The target is a PadR family transcriptional regulator.

Target sequence: MKLIKKDYWKSLINMAVIKFLILRTLKTNPLHGYGILNEIKQFTEGCCTPTYGSVYPILKELCEEGYAEVKTSVVNNRERKVYYLTELGETAYYQAKEAWDDILPFLDRIIKEDSSL

Starting binder sequence: NPPPRSLRDLADRYGDDELERFAERSGRRLRRLRRRAERNPDDPAKRRAYERFRDNLERFEAGDADITVLQ

Predicted starting complex, target first:
Amino acid sequence: MKLIKKDYWKSLINMAVIKFLILRTLKTNPLHGYGILNEIKQFTEGCCTPTYGSVYPILKELCEEGYAEVKTSVVNNRERKVYYLTELGETAYYQAKEAWDDILPFLDRIIKEDSSL
Amino acid sequence: NPPPRSLRDLADRYGDDELERFAERSGRRLRRLRRRAERNPDDPAKRRAYERFRDNLERFEAGDADITVLQ
Repeated sequence: MKLIKKDYWKSLINMAVIKFLILRTLKTNPLHGYGILNEIKQFTEGCCTPTYGSVYPILKELCEEGYAEVKTSVVNNRERKVYYLTELGETAYYQAKEAWDDILPFLDRIIKEDSSL
Repeated sequence: NPPPRSLRDLADRYGDDELERFAERSGRRLRRLRRRAERNPDDPAKRRAYERFRDNLERFEAGDADITVLQ
């Protein structure tokens, strides 16, 4: 009975937006992986609270495909990884934003119309 | 030594390679628990197990609990 549970729908929506939110976060500042997680949580006011286990595979994919890059250094005998958005990643961000710009107005209109039912 | 209390603490003590291994392990476990709950919609224990691990993972990653809540 998953369709009658709000959390089912939130999970699908979060999966659809998470890559866009990561790109948006990195466009603002280069960040460590846990910094990206915290920024998404703060930006969405807790509406999207991904685990690092869900964010890290996406970061790895973005790096492998050239949308992000990671710079590592050794500080106090420990690796430190900071993620940067590339020029290709910035292009991908704006394409994703354009796609969301097309979709959000009619979704908002439909939801508001149904609220009078 | 006290257990790690956050993702930052884990990374500071053991480096980003251990943080990556943690992400892979915790992500796999979370996905497995979710799939078990989805495959067994009439078994609320499966959903409770998923939700408990998800909630505890969020607490650890937020710094609200140490890593032992994931045991």

Every structure and outcome here comes from computational prediction, not from measurement.

## Step 1: L19W

Would L19W help or hurt the interaction with the target? It is predicted to hurt. L19, in the binder's second helix, rests against target Y52, but with tryptophan the binder has no reliable modelled position. The double ring may be too bulky for this site. The starting design remains the parent, meaning the best design so far.

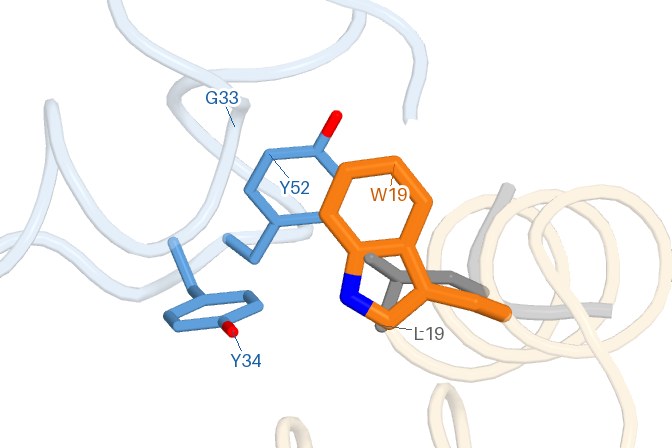
L19W near target G33, Y34 and Y52, with the old side chain gray, the new one orange and target residues blue. Dashes in these pictures mark polar contacts in a single prediction; the text counts only contacts that most of the models share.

## Step 2: R13Q

Does R13Q favour binding or disfavour it? The prediction favours it. In the binder's first helix, R13 only grazes target R78, whereas Q13 hydrogen-bonds to it through the binder's backbone. Removing a positive charge beside an arginine plausibly eases the approach. R13Q is carried forward.

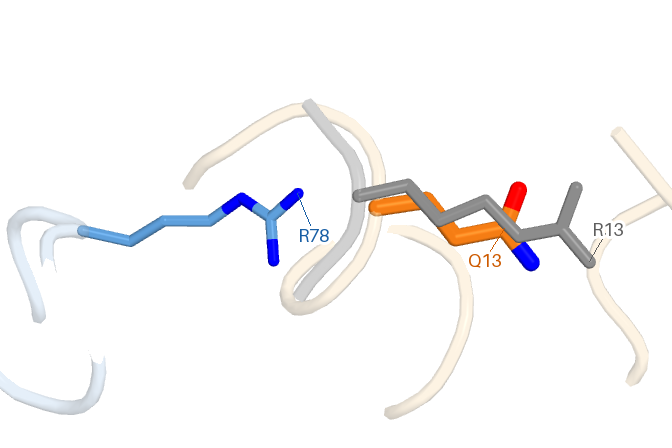
R13Q beside target R78.

## Step 3: E24L

Does E24L give better affinity than the parent has? Yes, better predicted affinity. Both side chains at this second-helix position lie against target Y56, and leucine probably suits the aromatic ring better than a charged glutamate does. Binder D16 also gains a hydrogen bond to target H32. E24L is kept.

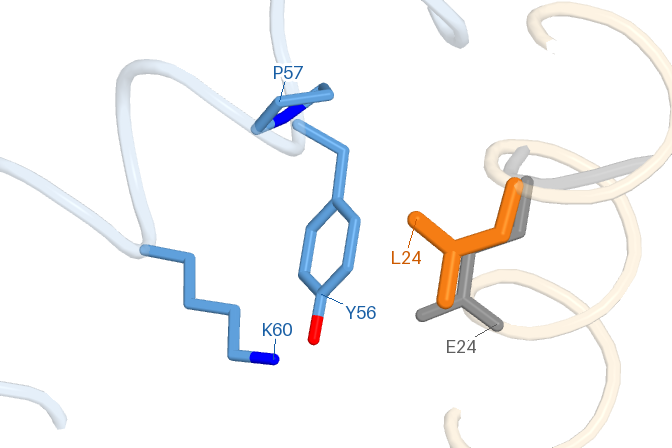
E24L with target Y56, P57 and K60.

## Step 4: R8Q

How should the R8Q variant rank against the parent in binding? Below it, by prediction. Arginine and glutamine at this first-helix position both lean on target Y34, so the contacts do not explain the loss. Arginine's flat, positive tip may be the better partner for an aromatic ring. R8 stays.

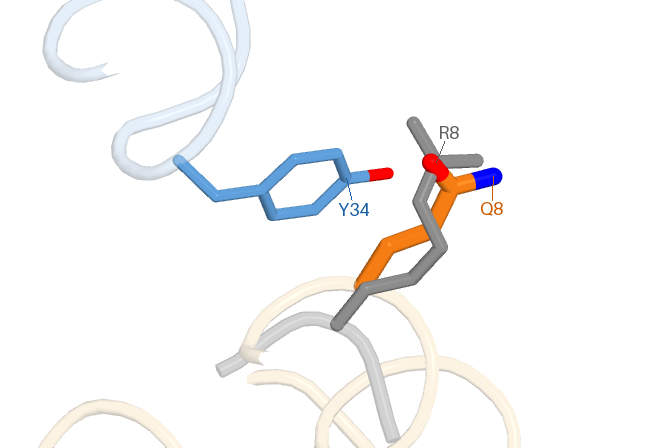
R8Q beside target Y34.

## Step 5: D12E and E61D

Is the variant with D12E and E61D a poorer binder than the parent? Yes, it is predicted to be far poorer. In the binder's first helix, D12 forms a salt bridge with target R80, while the longer E12 only brushes target R78 and R80. In the third helix, E61 sits against target T51 and Y52 and hydrogen-bonds to the Y52 backbone. The shorter D61 trades all this for a salt bridge with target K41. Both changes preserve charge, which suggests that reach matters, though neither can be blamed alone. Both are dropped.

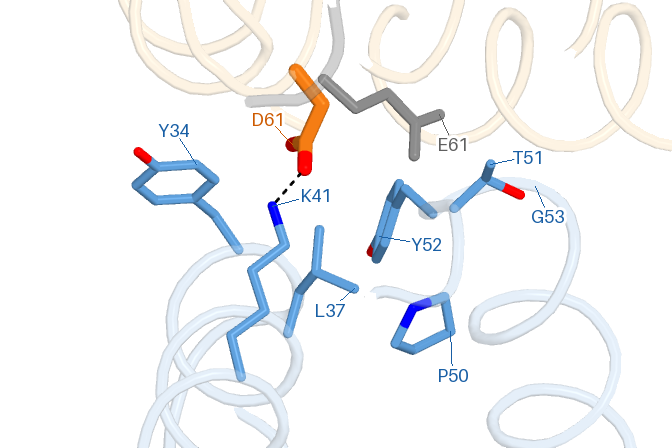
E61D among target Y34, L37, K41, P50, T51, Y52 and G53.

## Step 6: R8I and L24R

Would R8I with L24R help or hurt the interaction? Hurt, and badly, in the model. The parent sets R8 against target Y34 and L24 against target Y56, while the variant cannot be placed with confidence. A short, branched residue at the first tyrosine or a charge at the second could be responsible. Neither change is kept.

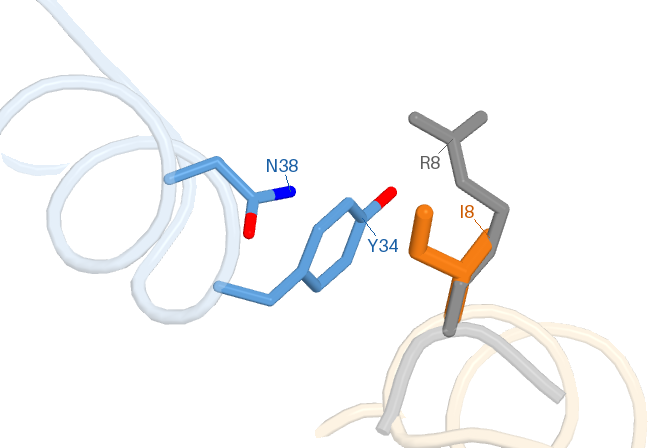
R8I near target Y34 and N38.

## Step 7: A23F

Does A23F favour binding or disfavour it? It strongly disfavours predicted binding. A23, in the binder's second helix, nestles against target Y52 and Y56, and with phenylalanine no dependable arrangement emerges. The tyrosines probably leave room for a methyl group and little more. The parent keeps alanine.

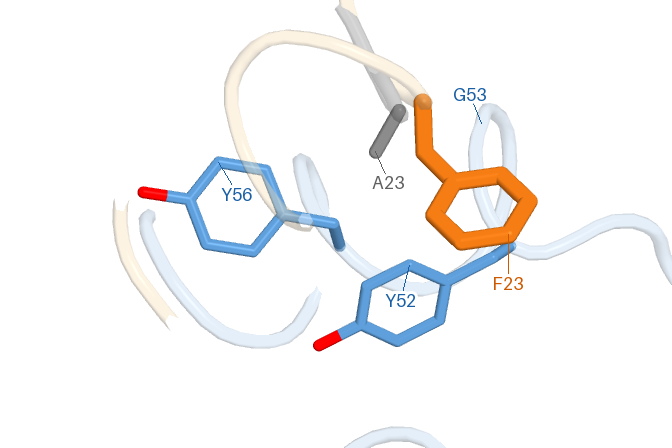
A23F laid onto the parent's pose, with target Y52, G53 and Y56.

## Step 8: E58L

Does E58L give better affinity than the parent has? Yes, the computed affinity improves. In the parent's third helix, E58 just skims target T49, while L58 lightly touches both T49 and T51. Such faint contacts explain little, though leucine may suit the threonines' methyl groups better than an acid does. E58L joins the parent.

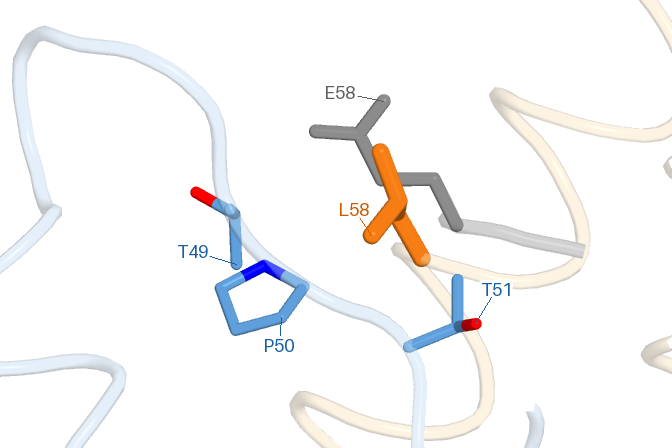
E58L beside target T49, P50 and T51.

## Step 9: D17W and A23K

Where does the variant with D17W and A23K rank against the parent? Far below it in predicted binding. In the parent's second helix, D17 forms a salt bridge with target K81, despite lying near the like-charged target E79, and A23 fits against target Y52 and Y56. The variant has no trustworthy placement. Losing the salt bridge, crowding the tyrosines with lysine, or both could account for this. The pair is discarded.

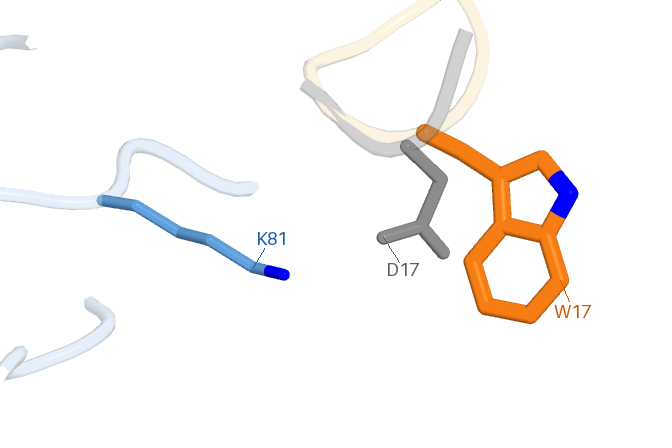
D17W laid onto the parent's pose, with target K81.

## Step 10: L24A and L58D

Do L24A and L58D make a poorer binder than the parent? Yes, a much poorer one is predicted. Binder L24 rests on target Y56, whereas A24 holds no lasting contact. Binder D58, like the leucine it replaces, only grazes target T49 and T51. A hydrogen bond from the binder's D12 backbone to target R78 also disappears. The result fits a preference for sizeable nonpolar side chains here, without separating the two positions. Both leucines stay.

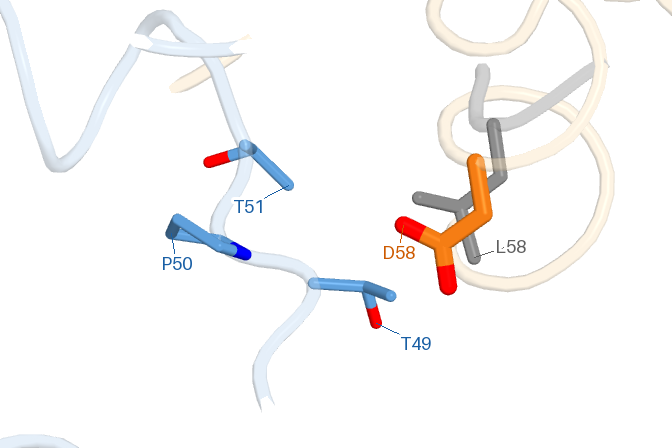
L58D beside target T49, P50 and T51.

## Step 11: R39E and R54L

Would R39E with R54L help or hurt the interaction? Neither, really, according to the model. Position 39 in the binder's second helix makes no consistent target contact with either charge. In the third helix, R54 makes none either, and L54 merely brushes target T51. Both seem peripheral to the interface, and the parent is unchanged.

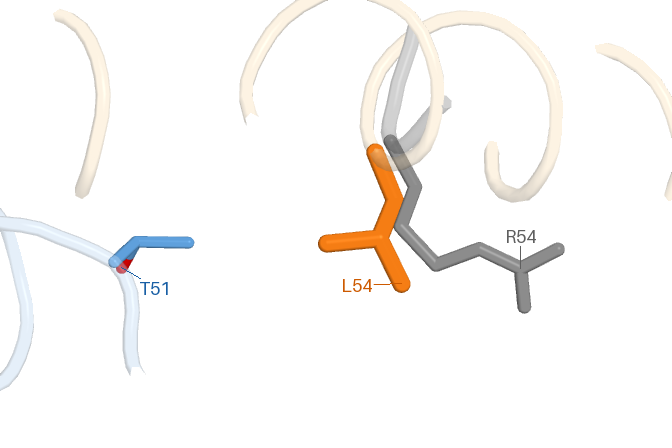
R54L near target T51.

## Step 12: E20V

Does E20V favour binding or disfavour it? It is expected to disfavour it. E20, in the binder's second helix, lies against target Y56 and K81, with a hydrogen bond to the first and a salt bridge to the second. Valine keeps only the packing against Y56. Binder L19 gains contact with target Y34, but binder D16 loses target H32 and binder A23 loses target Y56. The missing polar bonds probably drive the decline, and E20 stays.

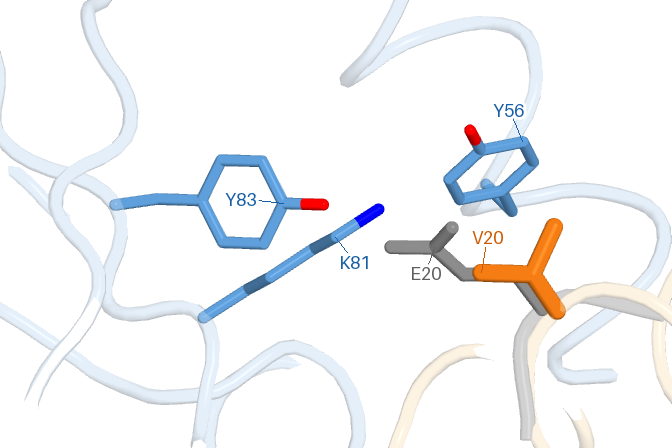
E20V with target Y56, K81 and Y83.

## Step 13: A11F

Does A11F give better affinity than the parent has? No, far poorer predicted affinity. A11, in the binder's first helix, sits against target Y34. F11 spreads across target H32, Y34 and R80, and its backbone hydrogen-bonds to R80. Meanwhile binder D16 loses its packing and hydrogen bond with target H32, and binder D17 is no longer close to target E79. The ring may push neighbouring residues out of place, although the contacts do not fully explain so large a loss. The change is dropped.

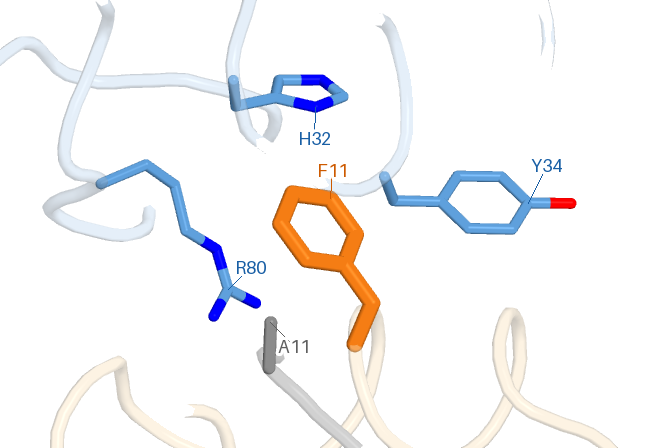
A11F among target H32, Y34 and R80.

## Step 14: D43S

How should the D43S variant rank against the parent? About level in modelled binding. Neither residue at this binder loop position has a stable target contact. Elsewhere, binder D17 no longer sits near target E79, and binder Q13 loses its backbone hydrogen bond to target R78, so that bond may not be the whole reason for the gain from R13Q. D43 is retained.

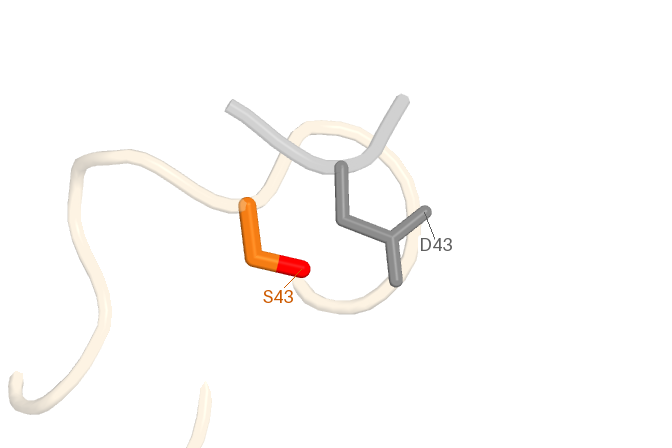
D43S, with no target residue near enough to draw.

## Step 15: F22Y and A62S

Is the variant with F22Y and A62S a poorer binder than the parent? No, it is predicted to be a better one. In the binder's second helix, F22 has no persistent target contact, whereas Y22 settles against target Y52. In the third helix, A62 and S62 alike only skim target K41. Binder E20 loses its packing against target K81. The new tyrosine pairing is a plausible source of the gain, but neither change is tested alone. Both are carried forward.

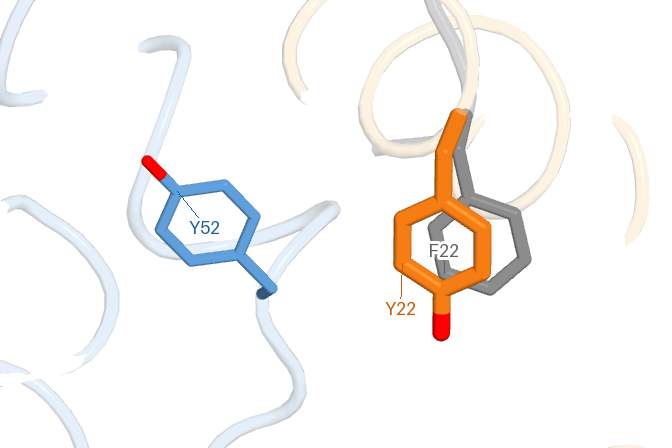
F22Y beside target Y52.

## Step 16: L19F

Would L19F help or hurt the interaction? Hurt, the model suggests. Binder L19 contacts target Y52, and F19 also reaches target H32, G33 and Y34. Binder E20 regains its packing against target K81 but loses its hydrogen bond to target Y56, and binder Y22 comes away from target Y52. As with tryptophan, the extra bulk seems to disturb the surrounding fit. L19 stays.

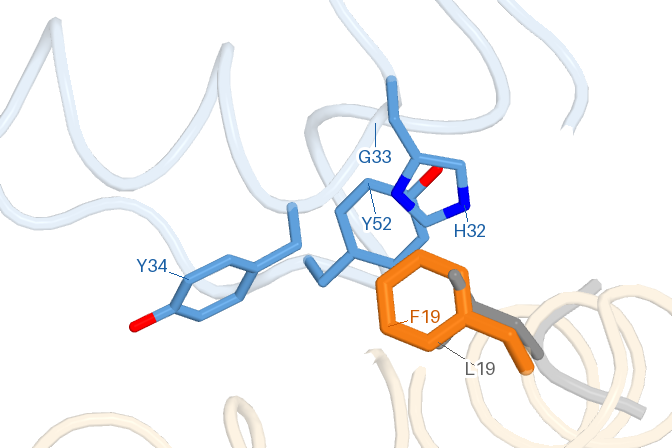
L19F among target H32, G33, Y34 and Y52.

## Step 17: D12E and E61R

Do D12E and E61R favour binding or disfavour it? They are predicted to disfavour it heavily. The parent's D12 forms a salt bridge with target R80, and its E61 lies against target T51 and Y52, hydrogen-bonding to the Y52 backbone. The variant yields no convincing complex. Arginine cannot accept a hydrogen bond as glutamate does, but D12E is shared with step 5 and could contribute to both losses. Neither change is kept.

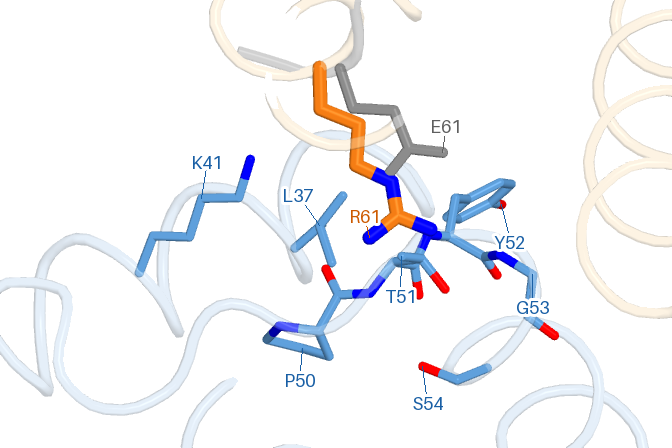
E61R laid onto the parent's pose, with target L37, K41, P50, T51, Y52, G53 and S54.

## The resulting design

The best design carries R13Q, F22Y, E24L, E58L and A62S. Its predicted binding is far better than the starting design's, and its interface is modelled with confidence.

Final binder sequence: NPPPRSLRDLADQYGDDELERYALRSGRRLRRLRRRAERNPDDPAKRRAYERFRDNLLRFESGDADITVLQ

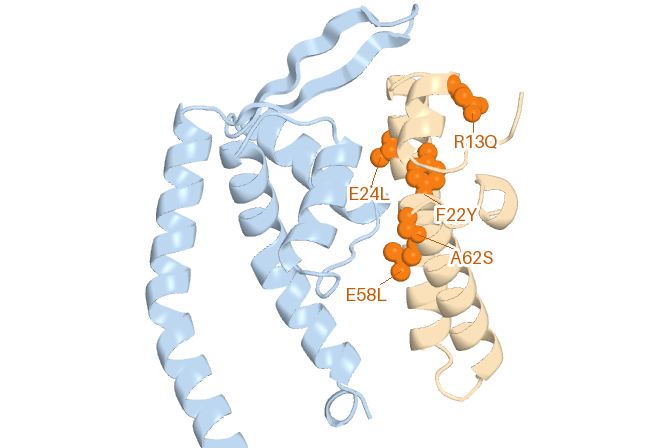
The whole final complex, with the target pale blue, the binder pale orange and side chains that differ from the start as orange spheres.

What does this target want from a binder? The predictions favour a close fit around three target tyrosines: Y34 meets binder L7, R8 and A11; Y52 meets binder L7, L19, Y22 and A23; and Y56 meets binder E20, A23 and L24. On the binder, they prefer arginine at 8, small residues at 11 and 23, and leucine at 19 and 24. Binder L57 and L58 add nonpolar contact with target T51 and T49, respectively.

Around this core, the favoured design places acids: binder D12 pairs with target R80, binder D17 and E20 pair with target K81, and binder D16 and E61 hydrogen-bond to the target backbone at K81 and Y52, respectively. Neutral glutamine is preferred to arginine beside target R78.

The predictions argue against large rings at binder positions 11, 19 and 23, even when they add contacts, against valine at 20, and against altering D12 and E61 together, even when their charges are preserved.